The target was a YqcC-like domain-containing protein.

Target sequence: MDQHTTDVIDALNALELGLRDLGLWYDARPQAEALASTMPFCYDTLELEQWLQFIFLGRMREILEQGDRLPESCAIIPYVEMLSGAGKQVHPTLVSLIQRVDWSISGESGSGERI

Starting minibinder sequence: SKKMKVLAWFFSLLAKHVKNKENRKKAEKFAKELKEVAENSKDVKKFKKIANQIIDLMYDKKTGKYDIDERKSPPYGFNPDKTVRAMKKEVEKL

The two are predicted to dock like this:
């Protein structure tokens, strides 16, 4: 397993632990209709934290388990910024954990280039 | 309004993943214009026109489906064709 994949796994695990430690890990699964949203990020049916827990983490871990090609890029932070501009408050620790995920998948902090 | 700004942001996201390089450049330019309409003039008719121009650039006539670059598709858990159709419906509701 290469370092890129290891870094992604570590970032995903840290994100889950961070959600749990911040009290943002949901006990109850959202309704199937909410999880079936076709809008980006399930914007119409899920909070950011629900989308991370029930959609994003599951999808990324499935890709890793199946040995499928990882996405070339990930840009969750711009979505967090859009939500913040609309009045959602996101804990700085969670922002940092999401930034780490974006960077690990995209390969470089702030450059936008991939290896 | 607020819905227009959110939709414009989502179109900016999708425009980056248009497969054809020339169409991607056009889609990104249209997405910038769409954002300006959403923030400034808030002209619904103009917003719908520009949004549909972006949507058309994602349509693959050979498959009859909306498609984007899978290798550049974000791991956001959406299906390109279903997501673009859903956004088209939201634009129509404006």
């Amino acid at each position: 397993m290469d370092q890129h994949t290891t870094d992604v796994i570590d970032a995903l695990n840290a994100l889950e632990l961070g959600l749990r430690d911040l009290g943002l890990w949901y006990d109850a699964r959202p309704q199937a209709e909410a999880l079936a949203s076709t809008m980006p990020f399930c914007y119409d049916t899920l909070e950011l934290e629900q989308w991370l827990q029930f959609i994003f983490l599951g999808r990324m871990r499935e890709i890793l388990e199946q040995g499928d090609r990882l996405p070339e890029s990930c840009a969750i932070i711009p979505y967090v910024e859009m939500l913040s501009g609309a009045g959602k408050q996101v804990h700085p620790t969670l922002v940092s954990l999401i930034q780490r995920v974006d960077w690990s998948i995209s390969g470089e902090s702030g450059s936008g280039e991939r290896i | 309004s607020k819905k227009m700004k959110v939709l414009a942001w989502f179109f900016s996201l999708l425009a980056k993943h248009v497969k054809n390089k020339e169409n991607r450049k056009k889609a990104e330019k249209f997405a910038k214009e769409l954002k300006e309409v959403a923030e400034n003039s808030k002209d619904v008719k103009k917003f719908k026109k520009i949004a549909n121009q972006i949507i058309d650039l994602m349509y693959d006539k050979k498959t009859g489906k909306y498609d984007i670059d899978e290798r550049k598709s974000p791991p956001y858990g959406f299906n390109p064709d279903k997501t673009v159709r859903a956004m088209k419906k939201e634009v129509e509701k404006l």

Nothing here was measured: all structures and effects on binding were computational predictions.

## Step 1: p.Pro75Tyr

Pro75, in the binder's fourth helix, rested against target Cys74. The likely effect of p.Pro75Tyr was that binding became neither stronger nor weaker, so the starting design remained the baseline for comparison. The tyrosine met target Pro40, Phe41 and Trp51, and binder Tyr76 reached target Arg59 and Pro71, but binder Glu90 left target Met39. The interface seemed to have rearranged without a net gain.

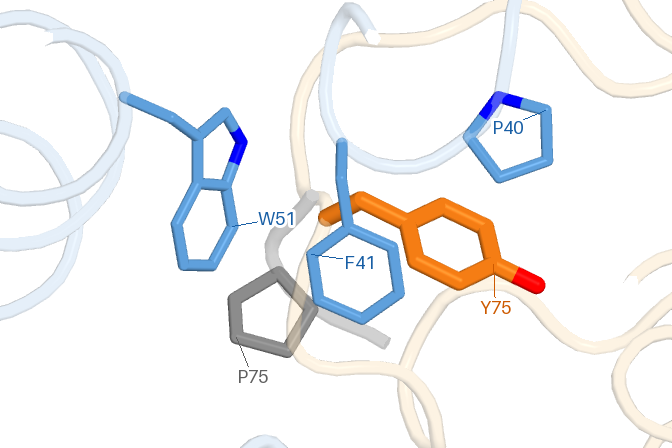
p.Pro75Tyr near target Pro40, Phe41 and Trp51 (blue), with the old side chain gray, the new one orange and the old binder overlaid on the new pose. Throughout, dashed lines are the polar contacts of just the one model drawn; only those that persist from model to model count as bonds in the text.

## Step 2: p.Tyr76Phe

The next binder residue, Tyr76, lay against target Phe41. The p.Tyr76Phe change seemed to do nothing to predicted binding and was not kept. The phenylalanine touched target Pro40 instead. Since the two residues differ only by a hydroxyl, that group probably contributed little in this baseline.

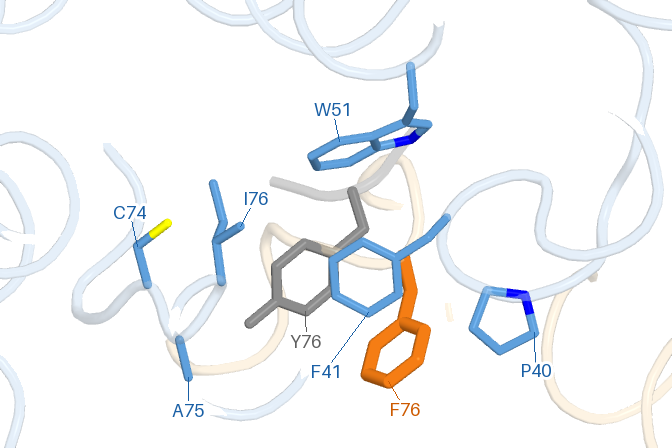
p.Tyr76Phe among target Pro40, Phe41, Trp51 and Ala75.

## Step 3: p.Pro75Lys and p.Lys82Glu

Binder Pro75 touched target Cys74, while Lys82, in the binder's fifth helix, touched target Thr38. For p.Pro75Lys with p.Lys82Glu, the computed consequence was that binding worsened, and both were dropped.

Glu82 still reached target Thr38, but Lys75 found no lasting partner, and binder Met87 lost target Pro40. Replacing a rigid, nonpolar ring with a flexible, charged chain may have been costly, although the charge reversal at position 82 could also have mattered.

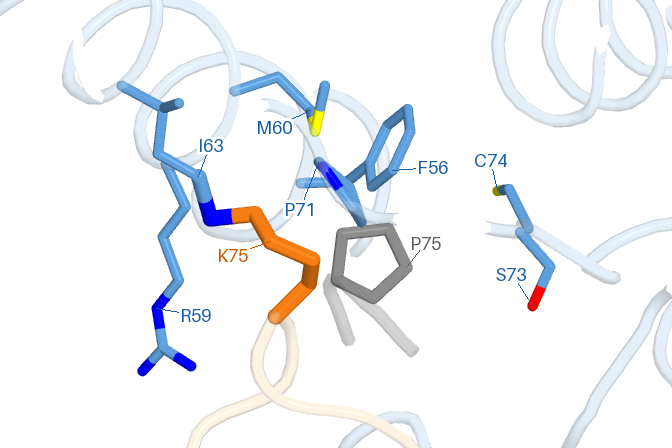
p.Pro75Lys near target Arg59, Met60, Pro71 and Cys74.

## Step 4: p.Gly77Ser and p.Met87Gln

Gly77, in a binder loop, had no consistent contact, whereas Met87, in the fifth helix, lay on target Met39 and Pro40. Following p.Gly77Ser and p.Met87Gln, the modelled complex was less stable, and the baseline stood.

Ser77 also stayed unengaged. Gln87 traded the packing for a hydrogen bond to the backbone of target Thr38, and binder Phe10 lost target Tyr79. Lost nonpolar contact was a plausible cause, but the two mutations were not separated.

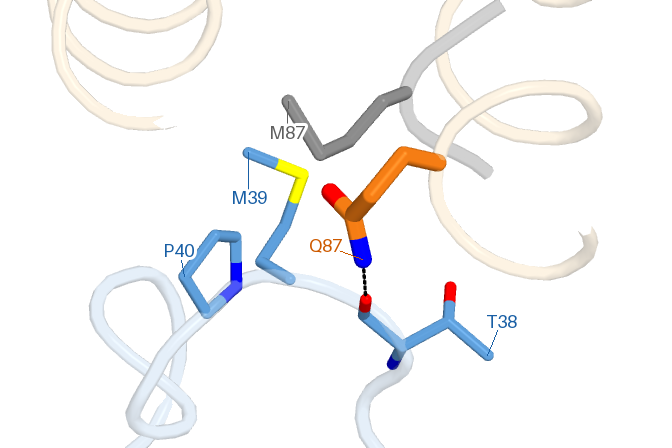
p.Met87Gln beside target Thr38, Met39 and Pro40.

## Step 5: p.Met87Phe

Binder Met87, on target Met39 and Pro40, was next changed alone. The predicted effect of p.Met87Phe was weaker binding, so methionine stayed. The ring kept both partners, and binder Lys72 gained a salt bridge to target Glu72, so the contacts did not explain the decline. A rigid ring may have fitted less well than flexible methionine.

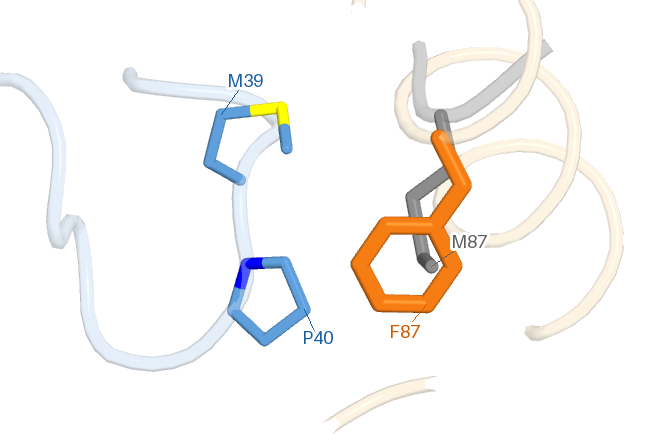
p.Met87Phe beside target Met39 and Pro40.

## Step 6: p.Leu7Ile and p.Pro75Lys

Leu7, in the binder's first helix, only grazed target Met39, and binder Pro75 sat on target Cys74. Together, p.Leu7Ile and p.Pro75Lys seemed to hurt predicted binding and were discarded. The variant could not be placed reliably on the target, leaving its contacts unknown. Lys75 had now appeared in two poorer variants, which cast suspicion on it without isolating its effect.

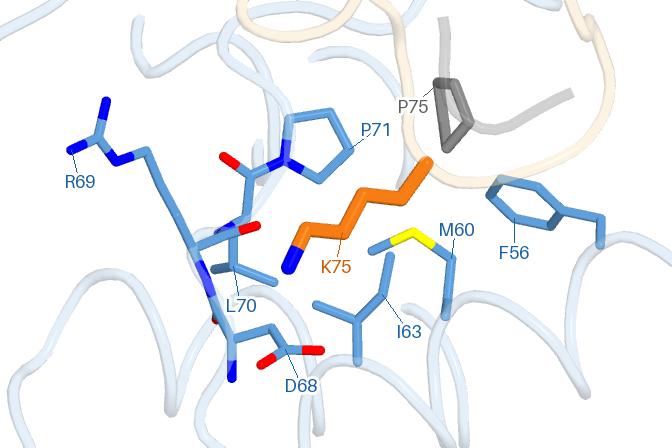
p.Pro75Lys near target Phe56, Met60, Ile63 and Pro71, with the variant overlaid on the earlier design's pose.

## Step 7: p.Gly77Leu and p.Ala86Arg

Binder Gly77 had no regular partner, and Ala86, in the fifth helix, just brushed target Thr38 and Met39. For p.Gly77Leu with p.Ala86Arg, the computed consequence was that binding improved greatly. This variant became the baseline.

Leu77 covered target Pro40, while Arg86 lay along target Met39 and formed a salt bridge with target Asp44. Binder Tyr76 gained target Ala75 and Ile76. Meanwhile, binder Met87 lost its packing and binder Arg71 its backbone hydrogen bond to target Glu72. The larger side chains probably gripped the target loop around Pro40 better, though their individual shares were unresolved.

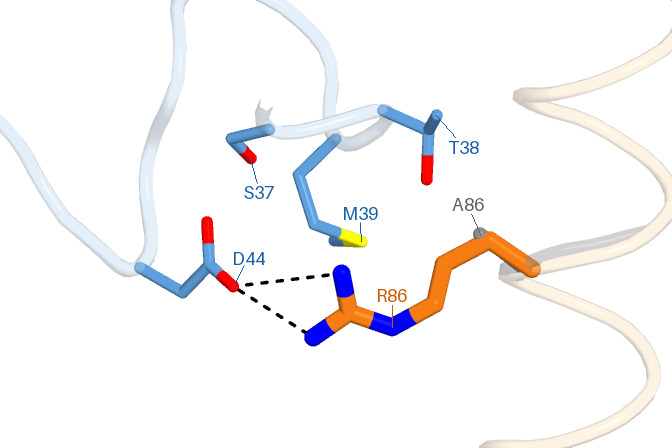
p.Ala86Arg near target Thr38, Met39 and Asp44.

## Step 8: p.Phe10Leu and p.Arg71Lys

Phe10, in the binder's first helix, nestled against target Met39, Pro40 and Tyr43. Binder Arg71, in the fourth, hardly reached target Arg69. Following p.Phe10Leu and p.Arg71Lys, the complex was predicted to be less stable, and neither was kept.

Leu10 retained target Pro40 and Tyr43 but lost Met39, which binder Met87 picked up. Lys71 made no persistent contact. Because the old arginine was so lightly engaged, loss of the aromatic ring was the likelier cause.

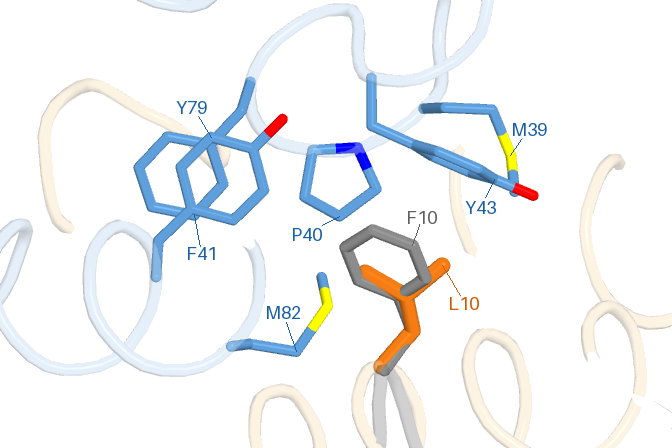
p.Phe10Leu among target Met39, Pro40 and Tyr43.

## Step 9: p.Phe10Tyr

Binder Phe10, against target Met39, Pro40 and Tyr43, next received a hydroxyl. The expected effect of p.Phe10Tyr was much weaker binding, so phenylalanine stayed.

Tyr10 kept those partners and hydrogen-bonded to the backbone of target Pro40. Binder Arg71 and Pro74 also gained contacts, but binder Tyr76 lost target Ile76 and its hydrogen bond to the backbone of target Ala75. Accommodating a polar group in a largely nonpolar site may have cost more than the new bond repaid, and disturbed the fit elsewhere.

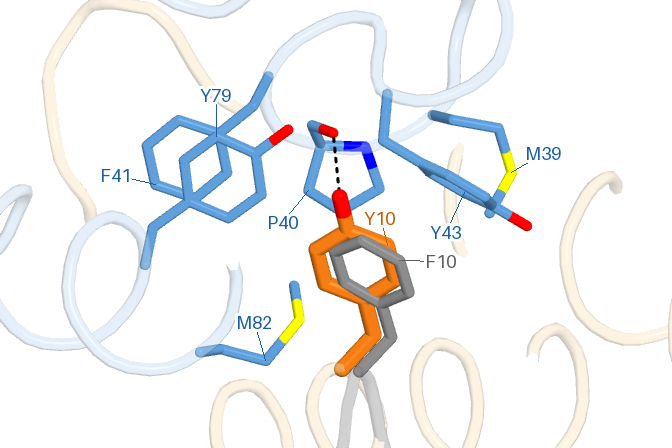
p.Phe10Tyr among target Met39, Pro40, Tyr43 and Tyr79.

## Step 10: p.Phe10Val and p.Lys82Ser

Binder Phe10 again started on target Met39, Pro40 and Tyr43, with binder Lys82 on target Thr38. The p.Phe10Val and p.Lys82Ser pair seemed to hurt modelled binding badly and was dropped.

Ser82 kept its contact. Val10, like leucine, ceded target Met39 to binder Met87, and binder Trp9 lost target Pro78. Valine was probably too small to fill the ring's space, although a contribution from serine could not be excluded.

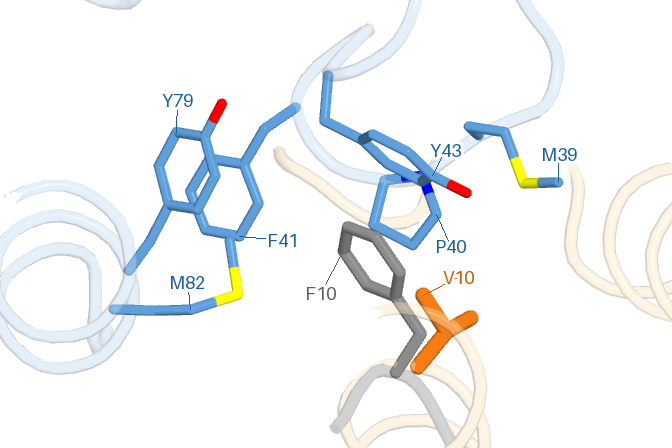
p.Phe10Val among target Met39, Pro40 and Tyr43.

## Step 11: p.Trp9Phe and p.Phe78Asn

Trp9, in the binder's first helix, touched Pro78, Tyr79 and Met82 on a target helix. Binder Phe78, in the loop, leaned on target Arg59. For p.Trp9Phe with p.Phe78Asn, the predicted consequence was that binding improved, and both entered the baseline.

Phe9 kept the tryptophan's partners and added target Ile115. Asn78 touched target Ala36 and hydrogen-bonded to target Arg59 and the backbone of target Leu35 and Ser37. Binder Tyr76 gained a backbone hydrogen bond with target Phe41, binder Val6 reached target Met82, and binder Pro75 shifted onto target Arg59. Asparagine's amide can both donate and accept hydrogen bonds, which plausibly suited this polar site, but neither mutation was tested alone.

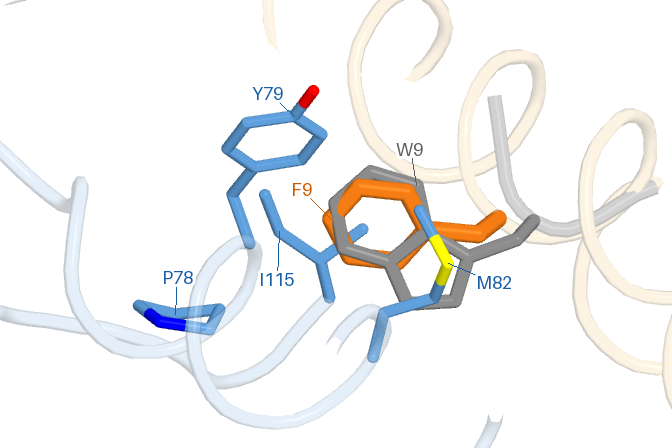
p.Trp9Phe near target Pro78, Tyr79, Met82 and Ile115.

## Step 12: p.Arg86Thr

Binder Arg86 now lay on target Thr38 and Met39, hydrogen-bonded to the former and paired with target Asp44. Following p.Arg86Thr, the modelled complex was about equally stable, and arginine was retained. Thr86 kept only the hydrogen bond, while binder Pro75 gained target Met60. The salt bridge thus appeared dispensable here, perhaps because charge pairing must offset the loss of contact with water.

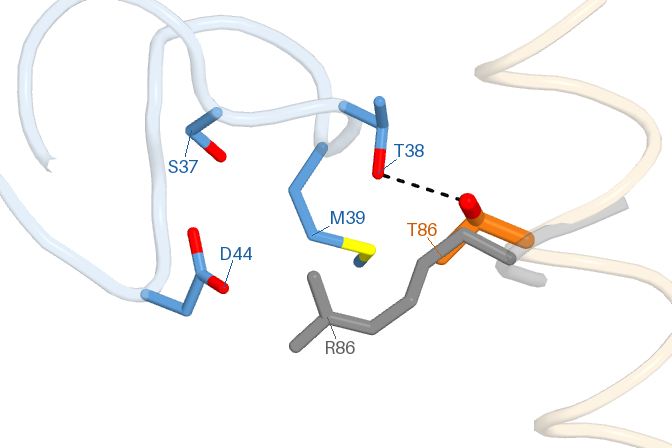
p.Arg86Thr near target Thr38, Met39 and Asp44.

## Step 13: p.Lys16Thr

Lys16, in the binder's first helix, formed a salt bridge with target Glu113 and touched target Ile115. With p.Lys16Thr, binding was expected to be neither stronger nor weaker, leaving the baseline unchanged. Thr16 had no stable partner, while binder Tyr76 gained target Trp51. The lost contacts were at the end of the target chain, where mobility may have limited their value.

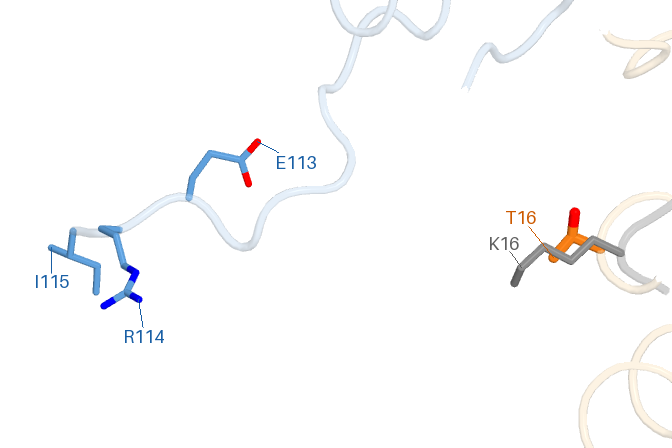
p.Lys16Thr near target Glu113, Arg114 and Ile115.

## Step 14: p.Lys72Leu and p.Lys82Leu

Lys72, in the binder's fourth helix, hydrogen-bonded through its backbone to target Ser73, and binder Lys82 touched target Thr38. The p.Lys72Leu and p.Lys82Leu pair seemed to make no difference to predicted binding and was not carried forward.

Leu72 only skimmed target Glu72 and Arg114, Leu82 kept target Thr38, and binder Pro75 moved from target Arg59 to Cys74. Neither lysine's charge appeared essential, unless opposing effects had cancelled.

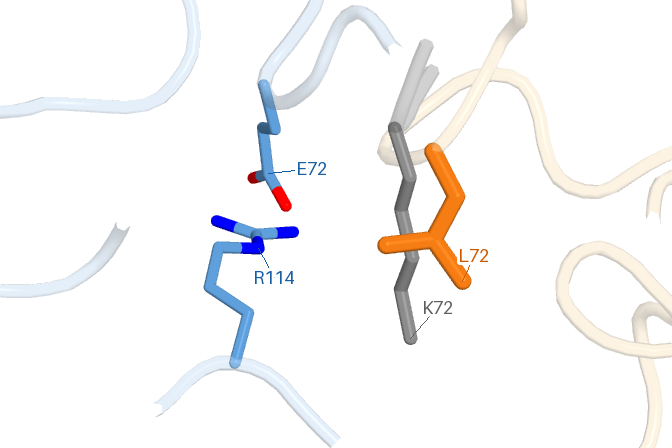
p.Lys72Leu near target Glu72 and Arg114.

## Step 15: p.Ser73Ala and p.Asn78Glu

Ser73, in the binder's fourth helix, lightly touched Pro71 and Ser73 of the target. Binder Asn78 linked target Leu35, Ala36 and Ser37 with target Arg59. For p.Ser73Ala with p.Asn78Glu, the computed consequence was that binding held, and the baseline stood.

Ala73 grazed target Pro71, and Glu78 formed a salt bridge with target Arg59. Binder residues 75 to 77 lost backbone hydrogen bonds, while Pro75 and Tyr76 gained packing on target Met60 and Trp51, respectively. Charge pairing and packing may have compensated for the lost bonds.

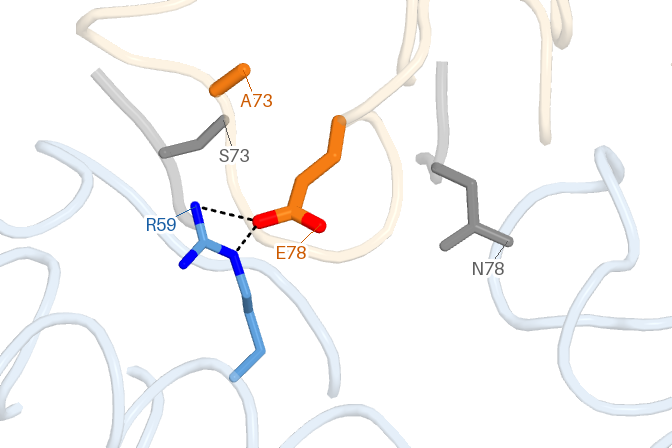
p.Asn78Glu and p.Ser73Ala with target Arg59, the old binder overlaid on the new pose.

## Step 16: p.Pro74Leu

Pro74, in the binder's fourth helix, rested on target Pro71 and Cys74. Following p.Pro74Leu, the predicted complex was more stable, and this variant became the baseline.

Leu74 lay against target Arg59 and hydrogen-bonded to it through the backbone, taking over from binder Pro75, which moved to target Pro71. Farther away, binder Leu13 reached target Pro40 and binder Met87 reached target Met39. Removing proline's backbone constraint while adding a longer nonpolar side chain may have let the binder settle more closely.

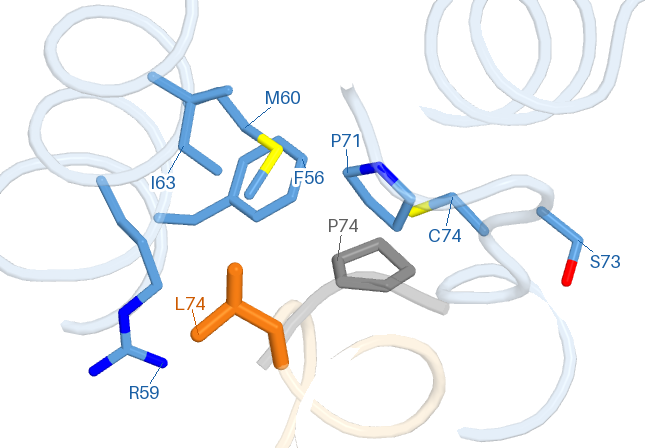
p.Pro74Leu near target Arg59, Met60, Pro71 and Cys74.

## Step 17: p.Leu77Glu

Binder Leu77 covered target Pro40, and its backbone hydrogen-bonded to target Arg59. The modelled effect of p.Leu77Glu was weaker binding, so leucine stayed. Glu77 scarcely reached either partner, and binder Leu13 lost target Pro40. Even with an arginine nearby, nonpolar packing seemed more valuable here than a negative charge.

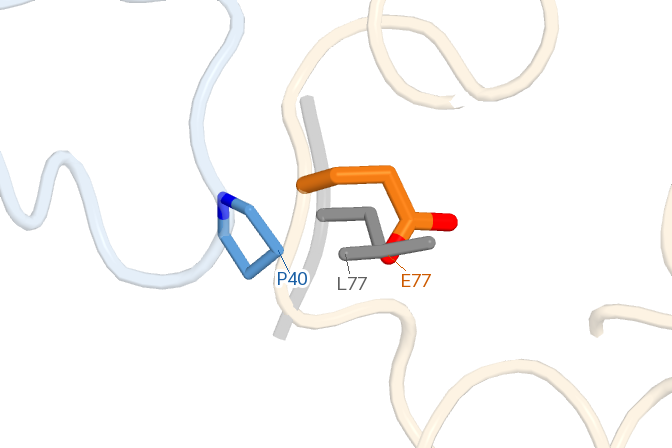
p.Leu77Glu beside target Pro40.

## The best design and what the predictions favored

The highest-ranked design came from step 16 and carried p.Trp9Phe, p.Pro74Leu, p.Gly77Leu, p.Phe78Asn and p.Ala86Arg. Its predicted binding was far better than that of the starting design, and its interface was modelled with confidence.

Final sequence: SKKMKVLAFFFSLLAKHVKNKENRKKAEKFAKELKEVAENSKDVKKFKKIANQIIDLMYDKKTGKYDIDERKSLPYLNNPDKTVRRMKKEVEKL

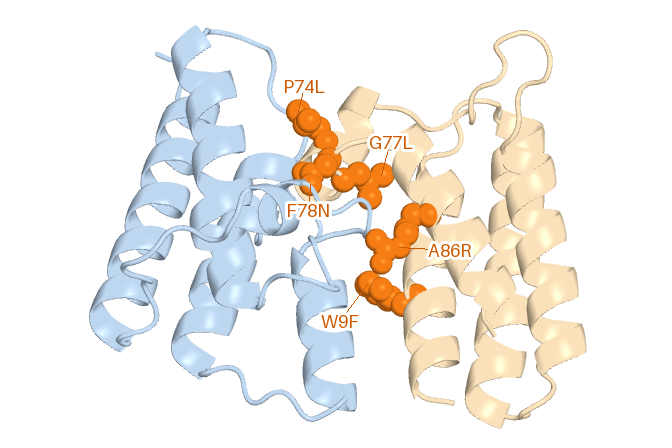
The final complex, with the target pale blue, the binder pale orange and the side chains that differ from the start as orange spheres.

Above all, the predictions favored nonpolar cover for the target loop bearing Met39, Pro40, Phe41 and Tyr43. On the binder, that meant phenylalanine at 10, leucine at 77, methionine at 87 and an aromatic ring at 76, where only tyrosine and phenylalanine were compared. Binder Val6 and Phe9 extended this surface onto the target helix around Met82.

Near target Arg59, they favored leucine at binder position 74 and a polar partner at 78, either asparagine or glutamate, though each of those two was tested only alongside another mutation. Binder position 86 accepted arginine or threonine, both hydrogen-bonding to target Thr38, and the binder's lysines at 16, 72 and 82 appeared replaceable.

The predictions argued against tyrosine at binder position 10, glutamate at 77 and phenylalanine at 87. Less directly, from paired mutations, they also disfavored smaller side chains at 10, lysine at 75 and glutamine at 87. Around target Pro40, they preferred a close nonpolar fit to an extra hydrogen bond or charge.